The target is a YbaB/EbfC family nucleoid-associated protein from Gammaproteobacteria.

Target sequence: MKNIGDMMGLMKQAQKMKKEMSRIKKEISKSIIIASDSNQIITISVNGDYQVKKVTVNDDALKNMSTKQIENVVEEAFSNTIKQVKDMTNEKMKNLSDMGVPKDFNLPM

Starting nanobody, numbered sequentially along the chain: QVQLVESGGGLVQAGGSLRLSCAASGFTLSGAFFWWYRQAPGKEREWVAAIAGALDDTWYADSVKGRFTISRDNAKNTVYLQMNSLKPEDTAVYYCNVQQYGPGGGRKDYWGQGTQVTVSA

Folding the sequences together gives this model.
């Protein structure tokens, strides 16, 4: 009887955690990241699920660039975009950890 | 040295309009990534609109699309948020935010102090 009541309490806590993780995942999907290379030649917008929403380019700047320069700008723009999604995701998951996981709860790591 | 100053907030009836301004000093807005965020009491800060790129491309959150318009006046170093058809759900402190990317992928964020918008039923 006591073991069943304790198990029901753990199940309710697990369900609360699953619900909070689902909420955060939805919030990440609704978030938008807009990033570029350092000279703003290529601008990329993505959501938290890495779905690309828009890519825009500075036409005048591109006309004066070599192929290698263009490749470097593209690499930087994508790298910055990916980094920003990772940073935003980590920040939102940190907020979940600060709010949803008791310090004395027996979780791995 | 970088400063962002919001203005134009206030009390307005539902269905009304307000125009927010964000004046920047200490850098030029041309090409900067400019955002409006808002935060209602007890809620997380959320993005509202953004303007970026050399062609002033714009993005809007679904909740404001078709009602709000972001624009930029580079000569005045000022970004605007025209808010039409306001609803009580738009009640919040509105913040402007500038993001700048540098070499190596670093991002710098600058925030204004915020301006209160209150929409009465």
């Amino acid at each position: 009887m006591k073991n069943i009541g304790d198990m029901m309490g753990l199940m309710k806590q697990a369900q609360k955690m699953k619900k909070e993780m689902s909420r955060i995942k939805k919030e990440i999907s609704k978030s938008i990241i807009i990033a570029s290379d350092s000279n703003q030649i290529i601008t990329i917008s993505v959501n938290g699920d890495y779905q690309v929403k828009k890519v825009t380019v500075n036409d005048d700047a591109l006309k004066n660039m070599s192929t290698k320069q263009i490749e470097n700008v593209v690499e930087e723009a994508f790298s910055n975009t990916i980094k920003q999604v990772k940073d935003m995701t980590n920040e939102k998951m940190k907020n979940l950890s600060d709010m949803g996981v008791p310090k004395d709860f027996n979780l791995p790591m | 040295q970088v400063q962002l100053v919001e203005s134009g907030g206030g009390l307005v009836q539902a269905g009304g309009s307000l125009r927010l301004s964000c004046a920047a000093s200490g850098f030029t807005l041309s090409g900067a990534f400019f955002w409006w965020y808002r935060q209602a009491p007890g809620k997380e800060r959320e993005w509202v609109a953004a303007i970026a790129g050399a062609l002033d491309d714009t993005w809007y959150a679904d909740s404001v699309k078709g009602r709000f318009t972001i624009s930029r006046d580079n000569a005045k170093n000022t970004v605007y948020l025209q808010m039409n058809s306001l609803k009580p759900e738009d009640t919040a402190v509105y913040y402007c935010n500038v993001q700048q990317y540098g070499p190596g992928g670093g991002r710098k964020d600058y925030w204004g102090q915020g301006t209160q918008v209150t929409v009465s039923a």

All structures and binding outcomes here were predicted by computation, and none was measured.

## Round 1: Y101E

The binder's Tyr101, in CDR3, hydrogen-bonded to the backbone of target Ile34 and packed against Ala35, Asn80 and Gln84. With glutamate there, the modelled interaction became much weaker, and the mutation was dropped. No reliable binding pose emerged, probably because a charged, flexible side chain could not replace a ring bridging strand and helix.

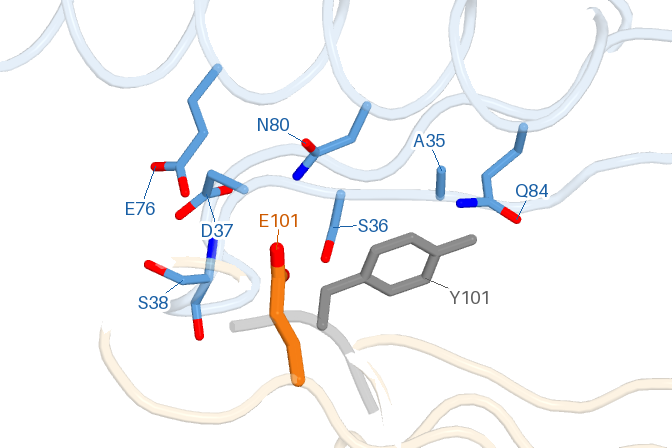
Y101E on the earlier design's pose, near target Ala35, Asn80 and Gln84, with the old side chain gray, the new one orange and target residues blue. Here and below, any dashes link polar atoms that lie close in one sampled model; only those that persist from model to model count as bonds in the text.

## Round 2: W59E+Q99M

Trp59 in CDR2 lay against target Ile34, Ser45 and Lys54 and hydrogen-bonded to Ser45, while Gln99 in CDR3 only grazed Ile34. The pair greatly weakened the predicted interaction, leaving the starting design as the incumbent. The variant could not be placed with confidence. Losing the broad indole was the likelier cause, though neither mutation was tested alone.

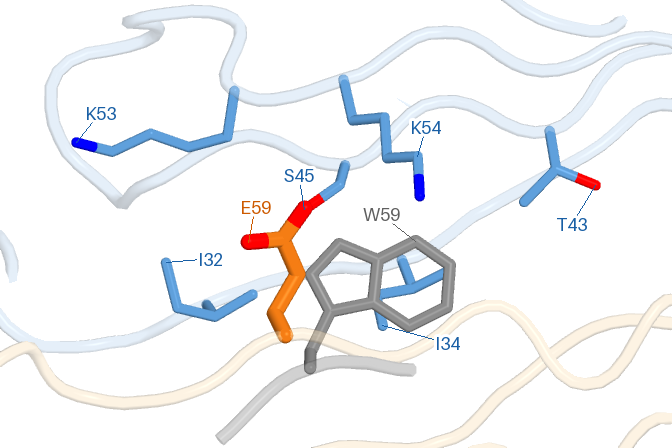
W59E among target Ile34, Ser45 and Lys54.

## Round 3: G105I+R107Q

In CDR3, Gly105 brushed target Asn80, Lys83 and Gln84, and Arg107 both packed against and hydrogen-bonded to Gln84. Modelled binding weakened, and the pair was discarded. Ile105 found no stable partner, and Gln107 scarcely reached Gln84. The binder's Tyr101 also lost its hydrogen bond and Phe33 some packing, suggesting that one or both mutations unsettled the wider interface.

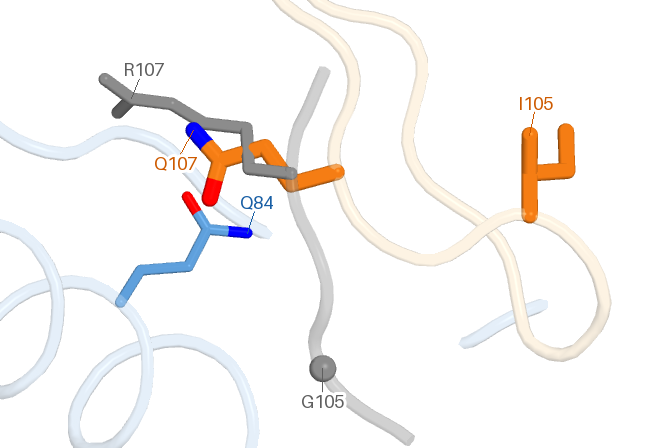
G105I+R107Q near target Gln84, with the old binder laid onto the new pose.

## Round 4: R107T

This time Arg107, the partner of target Gln84, was changed alone. The computed interaction was far weaker, so arginine stayed. No dependable pose was found, which suggests that the branched threonine could not reproduce arginine's combination of packing and hydrogen bonding.

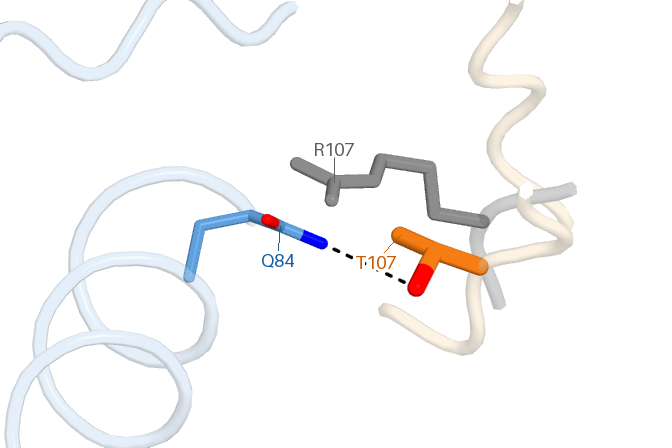
R107T beside target Gln84.

## Round 5: G102L

Gly102 in CDR3 made only glancing contact with target Ser38 and Glu76. Leucine strengthened the modelled interaction, and this variant became the incumbent. Leu102 itself touched those residues just as lightly, but the binder's Pro103 now packed on Ser38 and its Asp57 formed a salt bridge with target Lys54. Binder Gly31 lost its backbone hydrogen bond to Gln40, and Thr58 and Trp59 lost contacts with Lys54. The benefit was probably indirect, perhaps from restricting a flexible loop.

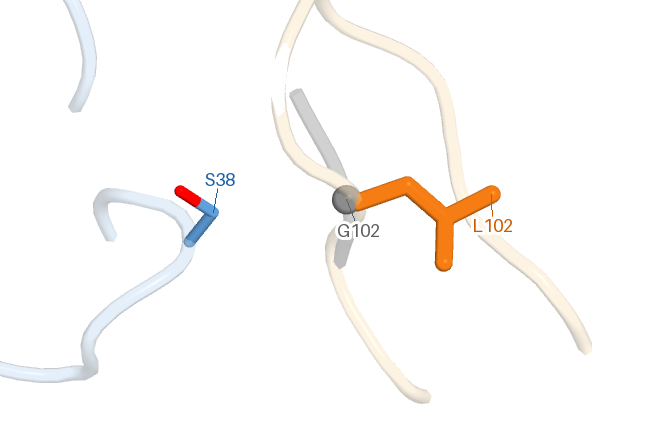
G102L near target Ser38.

## Round 6: A32G

Ala32 in CDR1 sat at the edge of contact with target Gln40. Removing its methyl group left the predicted interaction essentially unchanged, and the incumbent stood. Glycine made the same faint contact, so the methyl apparently contributed little.

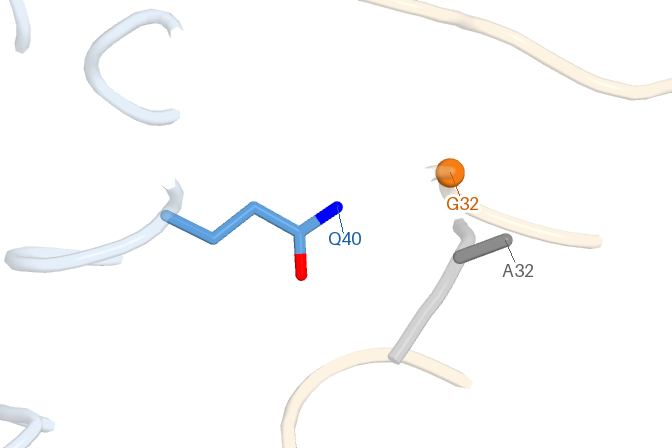
A32G near target Gln40.

## Round 7: F33Y+W59E

Phe33 in CDR1 packed against target Ile34, Ala35, Ser36, Gln40 and Thr43, while Trp59 covered Ile34 and Ser45 and hydrogen-bonded to the latter. Together the mutations made the modelled interaction much weaker, and neither was kept. There was no trustworthy pose. Glutamate at 59 was shared with round 2 and seemed a poor cover for hydrophobic Ile34, but its effect was not isolated.

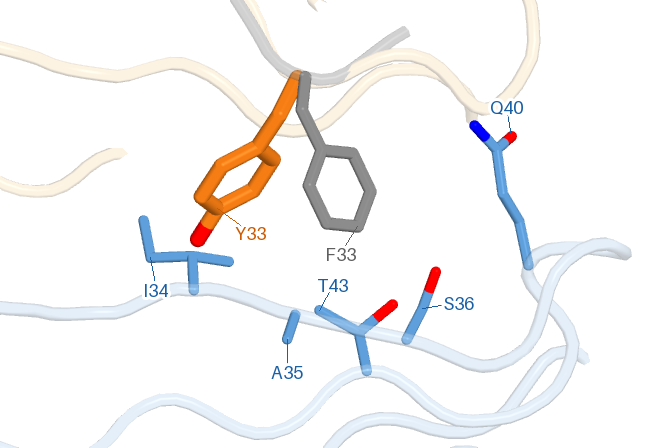
F33Y on the earlier design's pose, among target Ile34, Ala35, Ser36, Gln40 and Thr43.

## Round 8: P103I

Pro103 in CDR3 rested on Ser38, in a target loop. Predicted binding was weaker with isoleucine, which was set aside. Ile103 only skimmed Ser38 and Glu76, although the binder's Trp59 regained packing on Lys54. Proline's rigid ring may have held CDR3 in a shape that suited this loop.

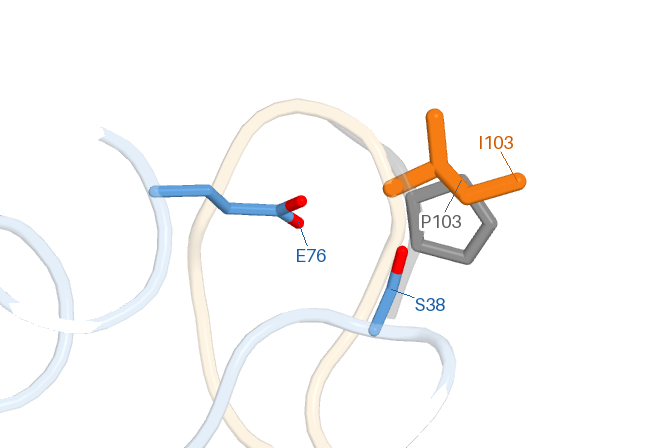
P103I near target Ser38 and Glu76.

## Round 9: R107L

Leucine was tried in place of Arg107, which still packed on and hydrogen-bonded to target Gln84. The modelled interaction weakened sharply, and the incumbent remained. No convincing pose resulted. Leucine's side chain cannot hydrogen-bond to a glutamine, though the threonine result suggested that a polar group alone was not enough either.

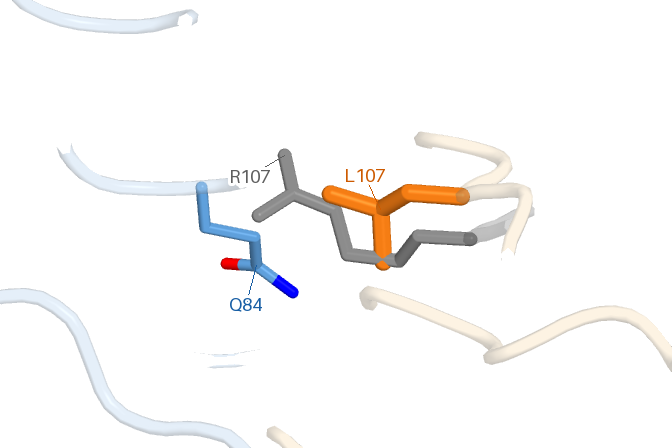
R107L beside target Gln84.

## Round 10: A50G+Y101H

Ala50 in CDR2 lightly touched target Ile34, whereas Tyr101 bonded to that residue's backbone and packed on Ala35, Asn80 and Gln84. A much weaker computed interaction followed, and both mutations were dropped. The pose was again uncertain. Histidine is aromatic but lacks tyrosine's reach, a plausible explanation, although A50G may have contributed.

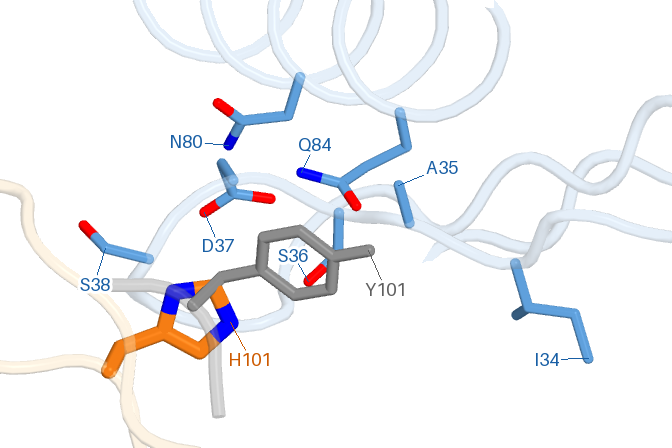
Y101H on the earlier design's pose, near target Ile34, Ala35, Asn80 and Gln84.

## Round 11: W59Y+G105V

Trp59 packed on target Ile34 and Ser45 and hydrogen-bonded to Ser45, while Gly105 grazed Asn80. The modelled interaction came out weaker, so the incumbent was retained. Tyr59 packed on Ile34, Ser45 and Lys54 without the hydrogen bond, and Val105 made no lasting contact. Binder Glu44, Trp47 and Thr58 gained polar contacts, but Asp57 lost its salt bridge. Phe33 lost packing on target Ser36 and Thr43, as in round 3, hinting that a branched residue at 105 might disturb the fit.

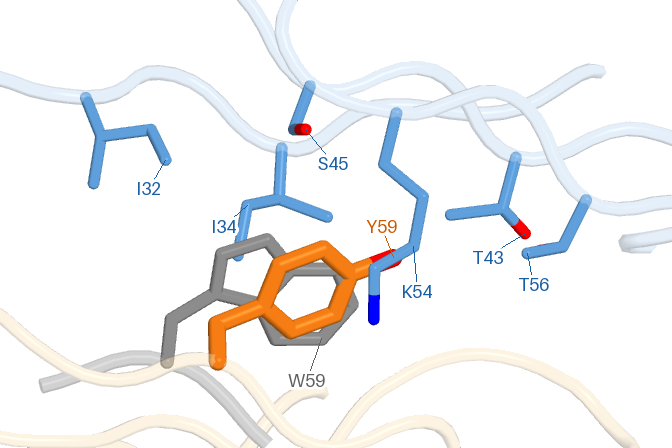
W59Y among target Ile32, Ile34, Ser45 and Lys54.

## Round 12: W35M

Trp35 in CDR1 lay across Ile32 and Ile34 on a target strand. Methionine made the predicted interaction far weaker and was not kept. Met35 hardly touched Ile34, and new packing by the binder's Trp59 on Thr43 and Lys54 did not compensate. This hydrophobic patch seemed to need a broad ring as well as a nonpolar partner.

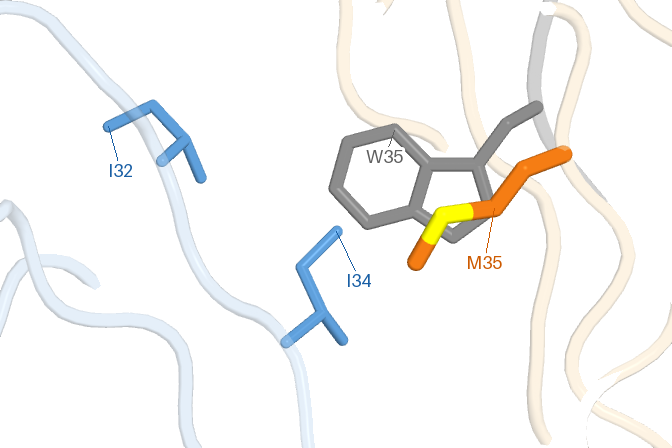
W35M against target Ile32 and Ile34.

## Round 13: P103L

Pro103, packed on target Ser38, was next replaced with leucine. The modelled interaction weakened, and proline stayed. Like isoleucine, Leu103 only brushed Ser38 and Glu76. The binder's Trp59 gained packing on Lys54, while Asp57 lost its salt bridge there. Both results pointed to proline's shape mattering more than hydrophobic bulk.

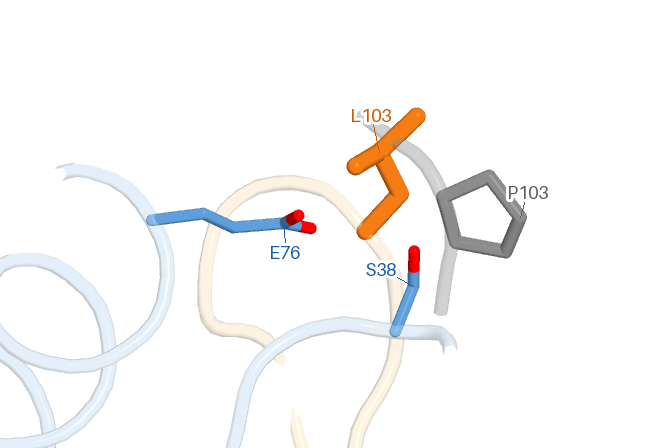
P103L near target Ser38 and Glu76.

## Round 14: G31N

In the incumbent, Gly31 of CDR1 made only marginal contact with target Gln40. Asparagine gave a stronger predicted interaction and was carried forward. Asn31 remained peripheral, but the neighboring Ala32 gained a backbone hydrogen bond to Gln40. Framework Glu44 formed a salt bridge with target Arg23, and the binder's Trp59 packed on Thr43. Replacing glycine may have settled CDR1 into a better-fitting conformation.

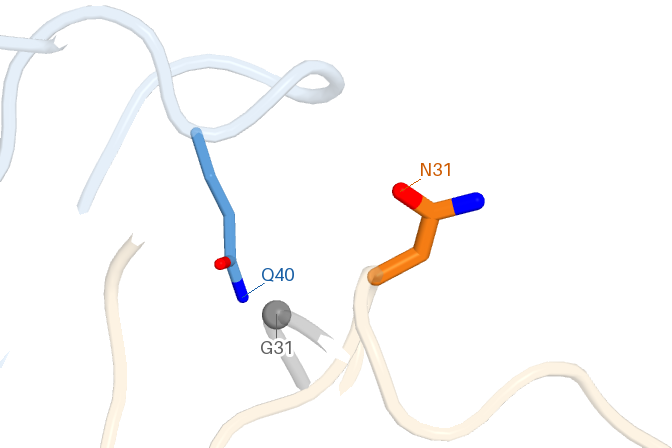
G31N near target Gln40, with the old binder laid onto the new pose.

## Round 15: A52S+T58K

In CDR2, Ala52 had no consistent target contact, and Thr58 was by now hydrogen-bonding through its backbone to target Lys54 again. The modelled interaction grew stronger, making this the new incumbent. Ser52 just reached Gln40, Lys58 kept the backbone bond, and the binder's Trp59 added packing on Ile32. These small shifts did not clearly explain the gain or show which mutation supplied it.

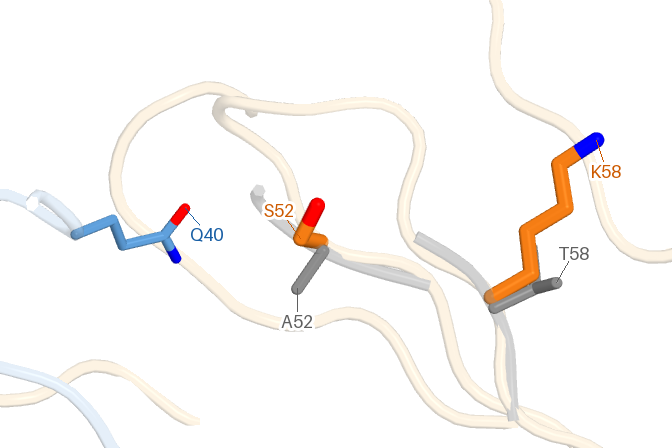
A52S+T58K, with target Gln40.

## Round 16: F33Y+R107S

Phe33 packed on target Ile34, Ser36, Gln40 and Thr43, and Arg107 still packed on and bonded to Gln84. Predicted binding was weaker, and the pair was not adopted. Tyr33 kept the packing and added hydrogen bonds to Ser36 and Thr43. Ser107 and the binder's Gln99 both hydrogen-bonded to Gln84, but position 107 no longer packed there. That loss, or the cost of burying the tyrosine hydroxyl, may have outweighed the new bonds.

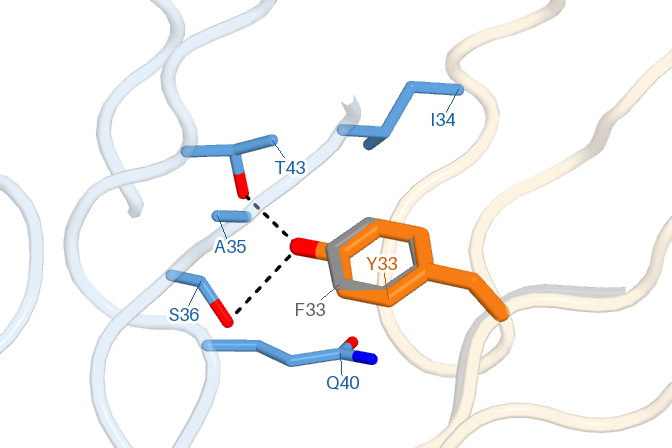
F33Y among target Ile34, Ala35, Ser36, Gln40 and Thr43.

## What the predictions favor

The best design came from round 15 and carried G31N+A52S+T58K+G102L. Its modelled interaction was much stronger than the starting design's, and its interface was confidently predicted.

Final sequence: QVQLVESGGGLVQAGGSLRLSCAASGFTLSNAFFWWYRQAPGKEREWVAAISGALDDKWYADSVKGRFTISRDNAKNTVYLQMNSLKPEDTAVYYCNVQQYLPGGGRKDYWGQGTQVTVSA

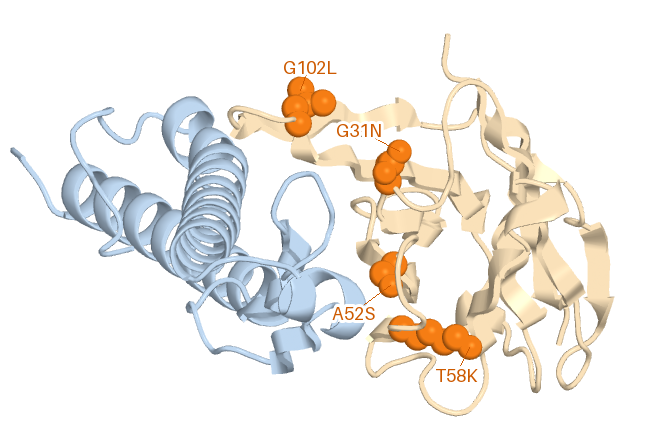
The final complex, with the target pale blue, the binder pale orange and side chains that differ from the start as orange spheres.

The predictions favor large aromatic side chains over the target's strands. Binder Trp35 and Trp59 covered Ile32 and Ile34, with Trp59 also bonding to Ser45, while Phe33 and framework Trp47 extended the packing. Tyr101 bridged the Ile34 backbone and the helix bearing Asn80 and Gln84. Arginine was preferred at 107, where it both packed on and bonded to Gln84, and proline at 103, against Ser38. Around this core, binder Glu44 paired with target Arg23, Asp57 bonded to Thr56, and backbone groups engaged Gln40 and Lys54.

The modelled gains came from the margins: asparagine and leucine in place of glycines 31 and 102, and Ser52 together with Lys58. The predictions argue against shrinking the core aromatics or swapping them for acids, replacing Arg107, or putting bulky aliphatic residues at 103. Branched residues at 105 also look unpromising, though they were tried only alongside other mutations.